Our target is the peptidase M10 serralysin C-terminal domain-containing protein from Nostocaceae, and the sequence shown may be just one domain of it.

Target sequence: MLTGGNGVDIFIFEYVSDSLLPNFDVIKDLKIGVDNINAQRAVNAADVVQLGNINALAESQIQGLLNITTFVANKAAIFSLGTGANQQTFLALNDAINGFSASNDAIIEITGFNGNLAKLAIV

The binder is a minibinder of 92 residues, and this starting design is our first baseline.

Starting binder sequence: SELLKRLGFSEKEWKIFKKDGIKNNKKSQKIFKKLKKDPEKLRKKVDAMEELAKKDPEIILNFGYFFAGNLMNYHPEIAKELFDRLEKIEND

The two are predicted to dock like this:
């Protein structure tokens, strides 16, 4: 679990293996537009696709939603688990291959973020 | 193409689903948003999706969960029903 203070926080995901399903990291209180998420691949906000919802946190459901057409190589996606009050929000960071792979693509829970998802970028 | 006919999606809609990137997502969302206006038609597509998945379970990964996942914000009850049906077939 990762939380930030009042200032600009920098969340570093140097190794993809540190945030893979089912042992993903959770960023509480992510402040979009203020905090930075650093990873191996920079992704402009315009290249972070906002996708739909899954019903269970399972590779096959993620792969269906984050497929070879919606989850482009070297880019990122946002998806949710469930709906309503219990909805969890995730950031997925892709490798060099279109589509989602649980063994290669990082998942980071950002439920409770502040700010506009459309401005979320990876630096 | 036979999948297109059985589900009642047009060739244009299918091309949108298979295209890449953020622009495809916006067009795909318009298609799913339109479906919420006709729940009876949507339920027929759900029934057809389940029947196709029973015959060819690979369709669950190729389209089923994409369809269900995109419905979740427009028709959460119908979307969850489709997830339940597809999960049962996948796990059999």
């Amino acid at each position: 679990m990762l939380t930030g203070g009042n200032g600009v926080d920098i969340f570093i995901f140097e190794y993809v293996s540190d945030s893979l399903l089912p042992n993903f990291d959770v960023i509480k209180d992510l402040k979009i537009g203020v905090d930075n998420i650093n990873a191996q691949r920079a992704v402009n906000a315009a290249d972070v696709v906002q996708l739909g919802n899954i019903n269970a946190l399972a590779e096959s459901q993620i792969q269906g939603l984050l497929n070879i057409t919606t989850f482009v190589a070297n880019k990122a996606a946002i998806f949710s688990l469930g709906t309503g009050a219990n909805q969890q929000t995730f950031l997925a960071l892709n490798d060099a291959i279109n589509g989602f792979s649980a063994s290669n693509d990082a998942i980071i829970e950002i439920t409770g973020f502040n700010g506009n998802l459309a401005k979320l970028a990876i630096v | 193409s036979e999948l297109l006919k059985r589900l009642g999606f047009s060739e244009k809609e299918w091309k949108i689903f298979k295209k890449d990137g953020i622009k495809n997502n916006k067009k795909s969302q318009k298609i799913f948003k339109k479906l919420k206006k006709d729940p009876e038609k949507l339920r027929k597509k759900v029934d057809a999706m389940e029947e196709l998945a029973k015959k060819d379970p690979e369709i669950i990964l190729n389209f089923g969960y994409f369809f269900a996942g995109n419905l979740m914000n427009y028709h959460p009850e119908i979307a969850k029903e489709l997830f339940d049906r597809l999960e049962k077939i996948e796990n059999d």

Every verdict on binding you hear is a prediction drawn from a modelled interface; structures and outcomes alike are computed, not measured.

In trial 1, the change is F83H, on the binder's last helix, helix 6. When introduced into this binder, F83H is predicted to impair binding to the target, and by a wide margin. In the baseline, the binder's F83 lies against I54, N55 and Q61 of the target. With histidine there, the model gives no placement we can trust, so we can't read off new contacts. A likely reason is that histidine is smaller and more polar than phenylalanine, and fills this spot less well. The baseline keeps F83.

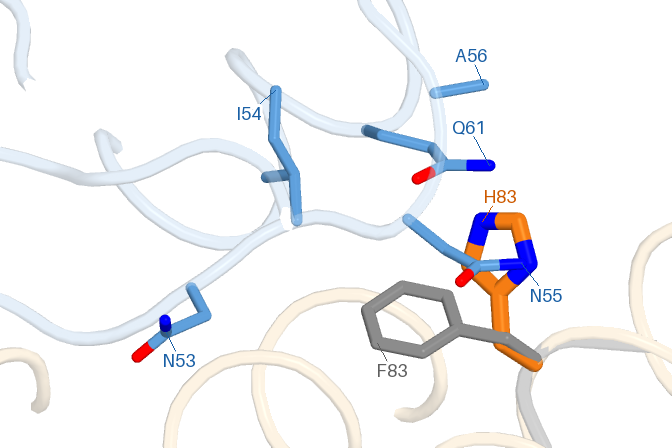
Close-up of F83H laid onto the earlier design's pose, with the old side chain in gray, the new one in orange, and target residues N53, I54, N55, A56 and Q61 in blue. The close-ups each come from a single predicted structure, whose polar contacts are dashed; a bond that most other predictions lack is treated as absent in the text.

Trial 2 stays on helix 6, near its end, with E90K. Grafting E90K onto the baseline is predicted to loosen its grip on the target, again by a lot. The binder's E90 starts out hydrogen-bonded to the target's S60. The lysine still rests against S60, but that hydrogen bond is gone. Two more disappear elsewhere: the one between the backbones of the binder's G21 and the target's T69, and the one from the binder's E87 to the target's N55. The change swaps a negative charge for a positive one, and that reversal probably suits this spot badly. E90 stays.

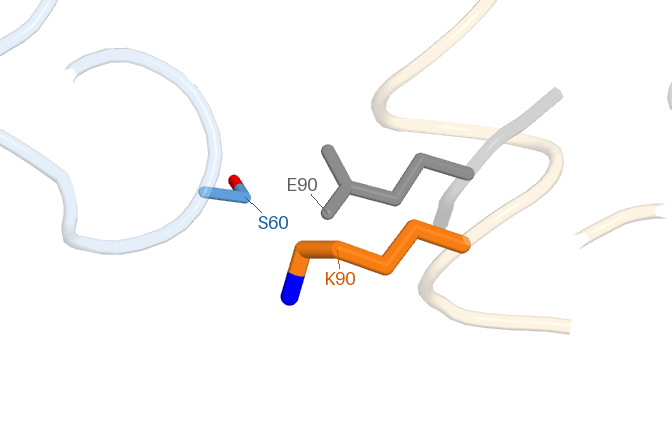
Close-up of E90K, old side chain gray and new one orange, with the target's S60 in blue.

Trial 3 makes two changes on helix 6 at once, K80N and E90V. The thing to know about this pair is that it is predicted to weaken the interaction with the target, plainly though not drastically. The binder's K80 only grazes the target's N55 and T83, whereas N80 forms a hydrogen bond to N55. At position 90, the bond to the target's S60 is lost, and valine does little more than brush past it. Valine's side chain has no polar group, so it can't replace that bond.

There is reshuffling farther away too. The binder's K23, Y65 and M72 pick up contacts with the target's L51, G64 and G82, while G21, I22 and N25 lose contacts with T69, D47 and the backbone of Q50. With both changes made together, we can't say how much each one contributes. Neither is carried forward.

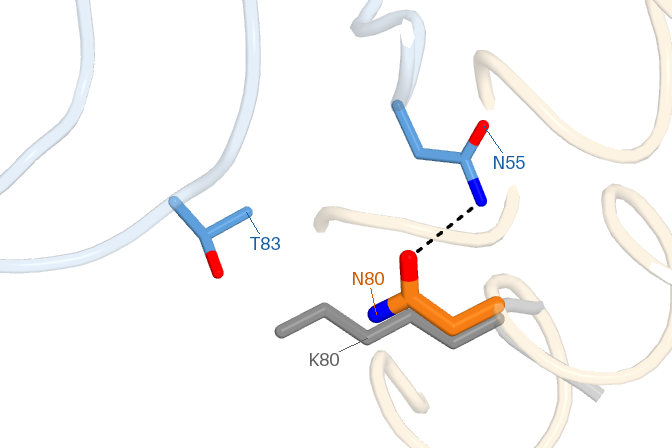
Close-up of K80N, old side chain gray and new one orange, with target residues N55 and T83 in blue.

Trial 4 is D84P, one residue along from F83. After D84P, the binder likely binds far more loosely. The binder's D84 has only a glancing contact with the target's N55, so there is little direct contact to lose. The proline version has no reliable modelled placement. The likelier trouble is in the binder itself, since proline fits poorly inside a helix. The baseline keeps D84.

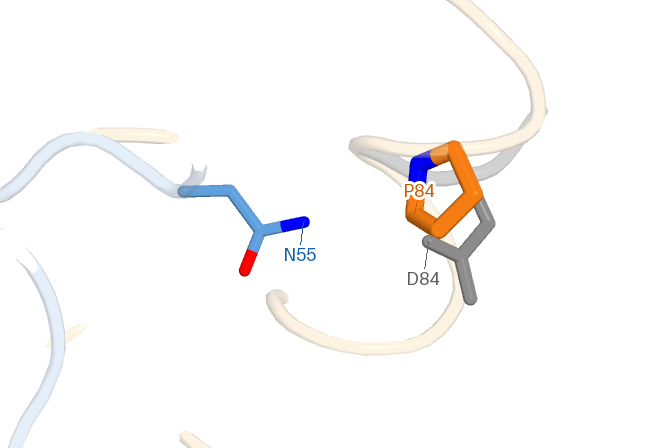
Close-up of D84P laid onto the earlier design's pose, old side chain gray and new one orange, with the target's N55 in blue.

Trial 5 returns to position 83 with F83Y. Adding F83Y to the binder should make binding tighter; the predicted gain is a clear one. Tyrosine stays against the same target residues as phenylalanine did, I54, N55 and Q61, and its side chain adds a hydrogen bond to the backbone of the target's N53. The two side chains differ only by a hydroxyl group, so that extra bond is the natural explanation. F83Y is carried forward, and the baseline now has Y83.

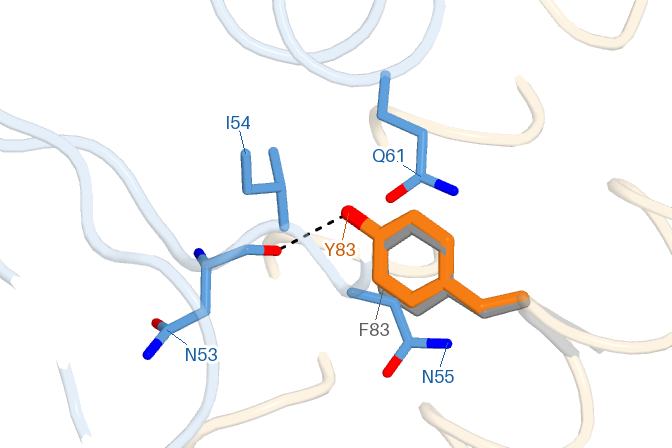
Close-up of F83Y, old side chain gray and new one orange, with target residues N53, I54, N55 and Q61 in blue.

Trial 6 tests the new residue with Y83I. When introduced into this binder, Y83I is predicted to impair binding to the target severely. The baseline tyrosine offers both its ring, against the target's I54, N55 and Q61, and its bond to the backbone of N53. Isoleucine is greasy but has neither ring nor hydroxyl, and the model doesn't settle on a trustworthy position for it. Being hydrophobic is apparently not enough here. Y83 remains.

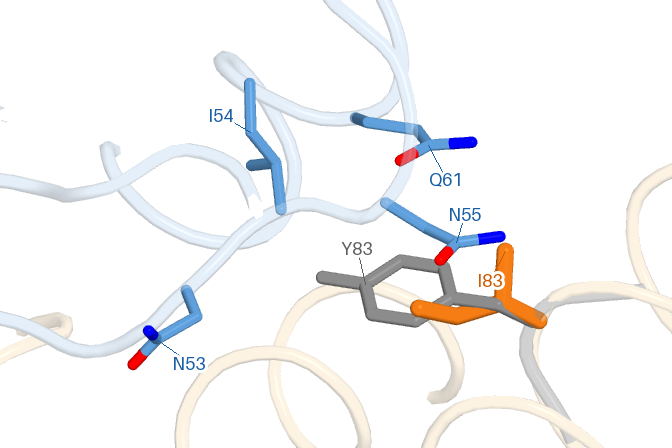
Close-up of Y83I laid onto the earlier design's pose, old side chain gray and new one orange, with target residues N53, I54, N55 and Q61 in blue.

Trial 7 moves to helix 5 with N73Y. Grafting N73Y onto the baseline is predicted to loosen its grip on the target by a wide margin. The binder's N73 makes a hydrogen bond to the target's N53. The tyrosine model is too uncertain to tell us what replaces it. Tyrosine is much bulkier than asparagine, so lack of room is a reasonable guess. An aromatic side chain that helps at one position needn't help at another. The baseline keeps N73.

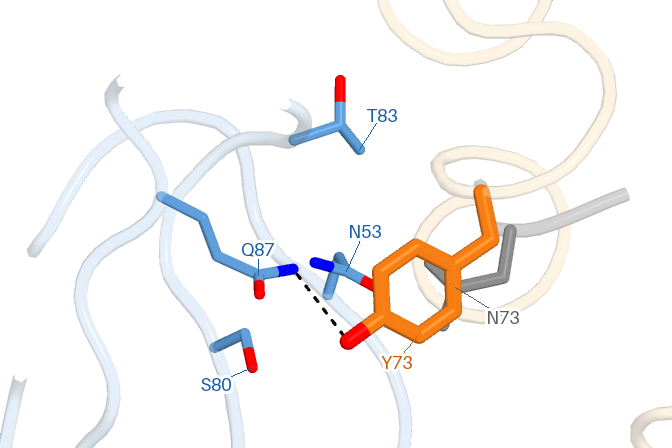
Close-up of N73Y, old side chain gray and new one orange, with target residues N53, S80, T83 and Q87 in blue.

Trial 8 is F66H, also on helix 5. The thing to know about F66H is that it is predicted to weaken the interaction with the target badly. That may be surprising, because the binder's F66 makes only slight contact with the target's G64, L65, N67 and T70. Histidine has no dependable modelled placement. It is the more polar ring, which may suit this site less, but such light contacts don't account for so large a drop. F66 stays.

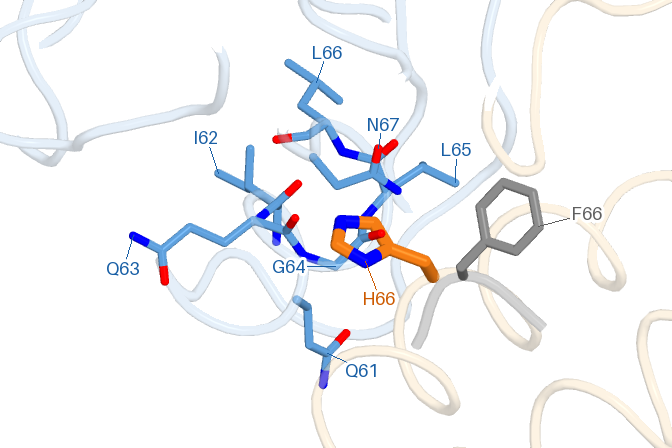
Close-up of F66H laid onto the earlier design's pose, old side chain gray and new one orange, with target residues Q61, I62, Q63, G64, L65, L66 and N67 in blue.

Trial 9 pairs D20L, in the loop just before helix 3, with Y83H on helix 6. After D20L and Y83H, the binder likely binds much more loosely. The binder's D20 merely skims the target's T69, while Y83 has its full set of contacts with N53, I54, N55 and Q61. Neither new side chain has a pose worth reading. Histidine also did badly at 83 when it replaced phenylalanine, so it is a plausible culprit, but D20L is never tested alone and its share is unknown. The baseline takes neither change.

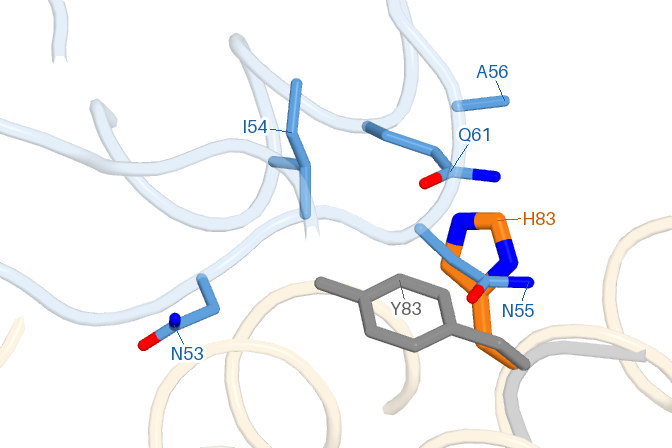
Close-up of Y83H laid onto the earlier design's pose, old side chain gray and new one orange, with target residues N53, I54, N55, A56 and Q61 in blue.

Trial 10 goes back to position 84 with D84G. Adding D84G to the binder should make binding no different. In the current baseline, the binder's D84 does form a hydrogen bond to the target's N55, and glycine, with no side chain to offer, has no lasting contact at all. So that bond seems to be worth little in the prediction. Set beside D84P, this suggests that proline's problem is proline itself, not the missing aspartate. With no gain to keep, D84 stays in the baseline.

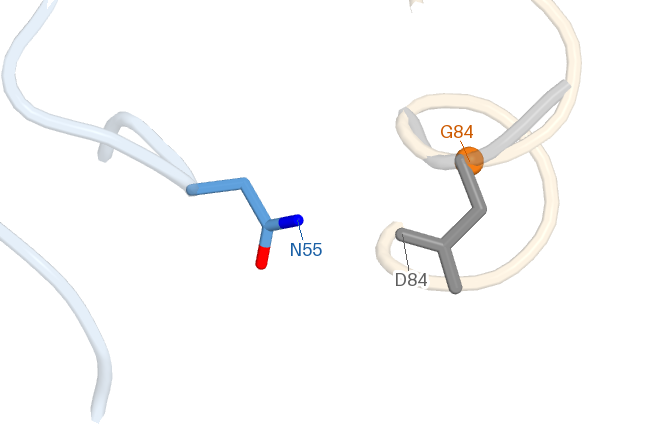
Close-up of D84G, old side chain gray and new one orange, with the target's N55 in blue.

Trial 11 is S28L, on helix 3. When introduced into this binder, S28L is predicted to improve binding to the target, by a clear step. Yet neither the serine nor the leucine has a lasting contact with the target. What's more, some nearby contacts vanish: the binder's I22 no longer reaches D47, and N25 lets go of V49 and the backbone of Q50. The contacts simply don't explain this gain, and I'd rather leave it open. S28L is carried forward, so the baseline now has both Y83 and L28.

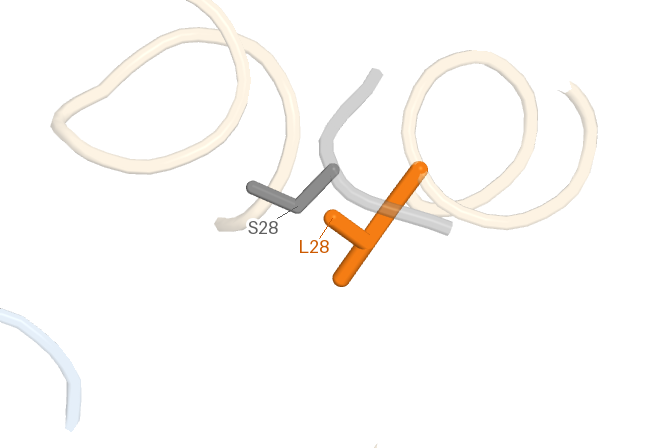
Close-up of S28L, old side chain gray and new one orange, with no target residue close enough to be drawn.

Trial 12 makes two changes on helix 5, Y65N and M72Y. Grafting Y65N and M72Y onto the baseline is predicted to loosen its grip on the target by a wide margin. The binder's Y65 rests on the target's S60, Q61 and G64. As asparagine, it touches Q61 and its side chain bonds to the backbone of S60.

Position 72 actually gains: the tyrosine keeps methionine's contacts with N53, G82 and T83, and adds contact and a hydrogen bond with N55. So new hydrogen bonds don't rescue this design. Losing the large ring at 65 may be the cost, but this pair can't prove it. Y65 and M72 both stay.

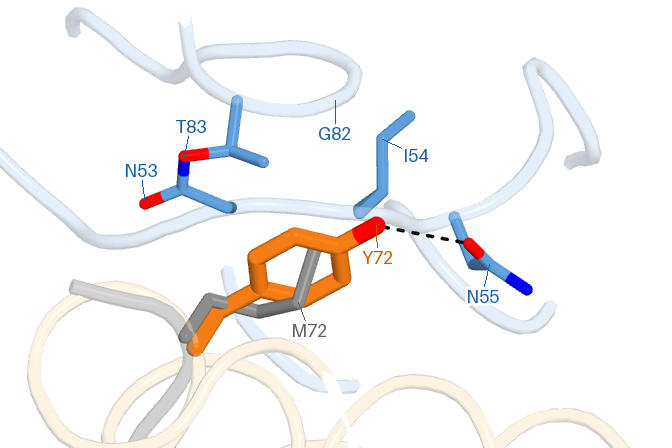
Close-up of M72Y, old side chain gray and new one orange, with target residues N53, I54, N55, G82 and T83 in blue.

Trial 13 revisits position 66 with F66L. The thing to know about F66L is that it is predicted to weaken the interaction with the target, plainly, though less than histidine did there. Oddly, leucine rests more firmly on the target's L65 than phenylalanine, which only skims G64, L65 and N67. The contacts therefore don't explain the loss. All we can say is that phenylalanine is preferred over both replacements tried, and the baseline keeps it.

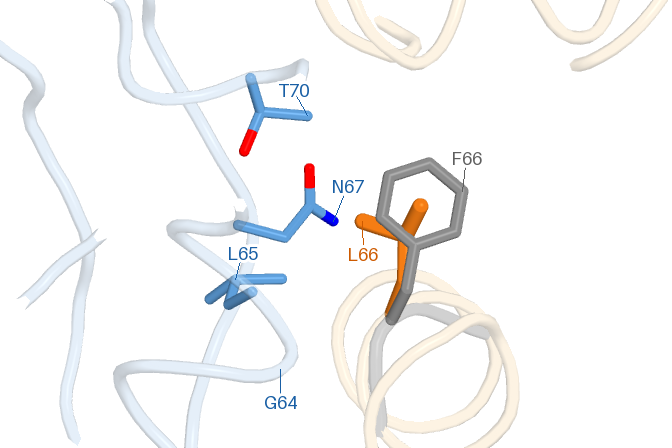
Close-up of F66L, old side chain gray and new one orange, with target residues G64, L65, N67 and T70 in blue.

Trial 14 is Y83N. After Y83N, the binder likely binds far more loosely. Asparagine keeps contact with the target's N55 and forms a hydrogen bond to it, but the contacts with I54 and Q61 are gone, and so is the bond to the backbone of N53. A small polar side chain can bond here, but it probably can't cover the surface that the tyrosine ring covers. Y83 stays.

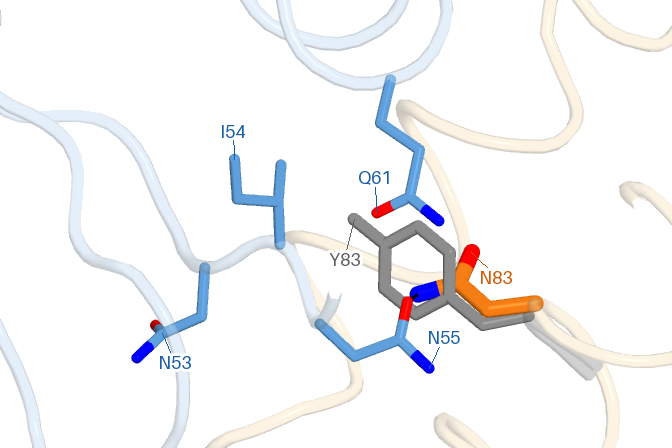
Close-up of Y83N, old side chain gray and new one orange, with target residues N53, I54, N55 and Q61 in blue.

Trial 15 cuts the same side chain down further, with Y83A. Adding Y83A to the binder should make binding much weaker. Alanine keeps only a methyl group where the tyrosine had met N53, I54, N55 and Q61 of the target, and the model offers no pose to rely on. The simplest reading is that too little side chain is left to fill the site. The baseline is unchanged.

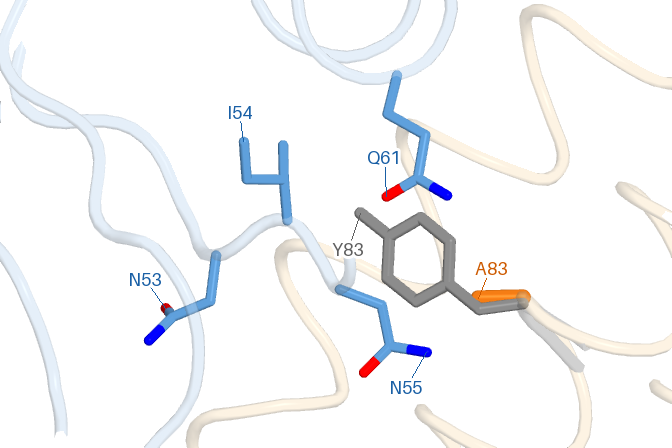
Close-up of Y83A laid onto the earlier design's pose, old side chain gray and new one orange, with target residues N53, I54, N55 and Q61 in blue.

Trial 16 is Y83F, which puts the original residue back, now alongside L28. When introduced into this binder, Y83F is predicted to impair binding to the target, plainly but not drastically. Phenylalanine keeps the contacts with the target's I54, N55 and Q61, and only the bond to the backbone of N53 goes. This mirrors trial 5 and supports the same inference: the ring does much of the work, and the hydroxyl adds to it. Tyrosine stays.

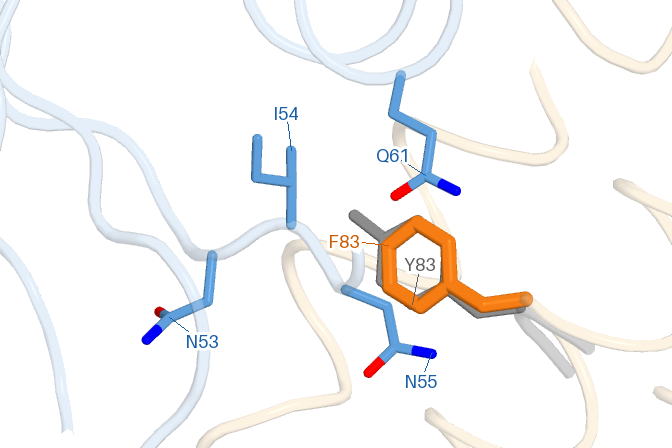
Close-up of Y83F, old side chain gray and new one orange, with target residues N53, I54, N55 and Q61 in blue.

Trial 17 is Y65T, on helix 5. Grafting Y65T onto the baseline is predicted to loosen its grip on the target, once more by a wide margin. Threonine just brushes the target's S60 and G64, and the contact with Q61 is lost. It keeps a hydroxyl but not the ring, so size and aromatic surface look like what matters. This time position 65 changes alone, which makes it more believable that Y65N did harm in trial 12. Y65 stays.

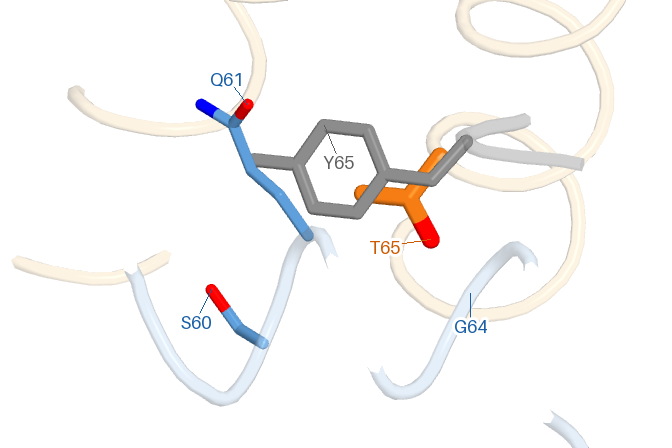
Close-up of Y65T, old side chain gray and new one orange, with target residues S60, Q61 and G64 in blue.

Trial 18 combines N24Q on helix 3 with L61I on helix 5. The thing to know about N24Q and L61I together is that they are predicted to strengthen the interaction with the target, by a clear step. The contacts give only hints. Glutamine, one carbon longer than asparagine, now grazes the target's T70. Position 61 has no lasting contact before or after. Elsewhere, the binder's D84 gains a hydrogen bond to N55, though D84G suggested such a bond counts for little. We can't divide the credit, so both changes are carried forward together.

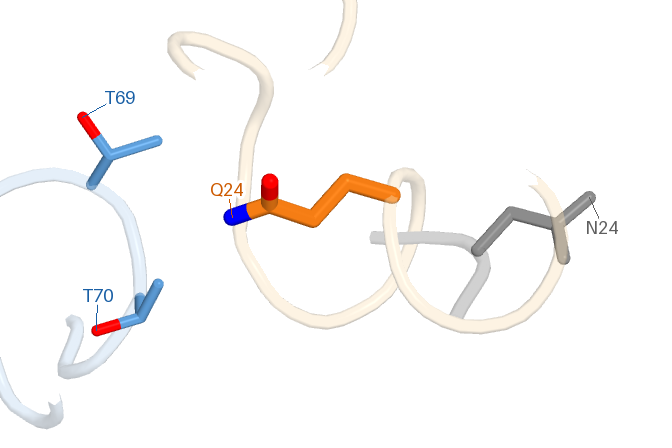
Close-up of N24Q, with the old binder laid onto the new pose, old side chain gray and new one orange, and target residues T69 and T70 in blue.

That makes the design from trial 18 the overall best. It carries N24Q, S28L, L61I and F83Y, and it is predicted to bind far better than the starting design.

Final binder sequence: SELLKRLGFSEKEWKIFKKDGIKQNKKLQKIFKKLKKDPEKLRKKVDAMEELAKKDPEIIINFGYFFAGNLMNYHPEIAKELYDRLEKIEND

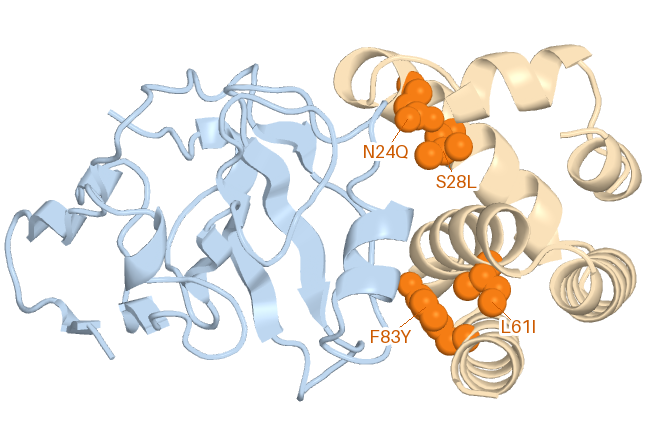
The whole final complex, with the target in pale blue, the binder in pale orange, and the side chains that differ from the start shown as orange spheres.

So what does this target want from a binder? The predictions favor a large aromatic side chain at position 83, facing the target's I54, N55 and Q61, and ideally tyrosine, which also bonds to the backbone of N53. Histidine, isoleucine, asparagine and alanine are all best avoided there. Position 65 also calls for tyrosine, against S60 and Q61; threonine is a poor substitute, and asparagine probably is too.

Among the polar positions, N73 bonds to the target's N53, and bulky tyrosine does badly in its place. A glutamate at 90 bonds to S60; lysine is predicted to hurt there, and valine is suspect, though it was only tried with K80N. Position 84 tolerates glycine but not proline. Phenylalanine is favored at 66 for reasons the contacts don't reveal.

Other positions in the final interface were never varied, so their importance is only suggested: G21 and G69, which pair backbone to backbone with T69 and N53; I22, against D47 and V49; and E87, bonded to Q61. M72, against N53, N55 and T83, was changed only alongside Y65.

Finally, leucine at 28 is favored without touching the target, and the pair at 24 and 61 helps with little contact to show for it. Look beyond the contact surface, then, and don't count hydrogen bonds as if each were worth the same.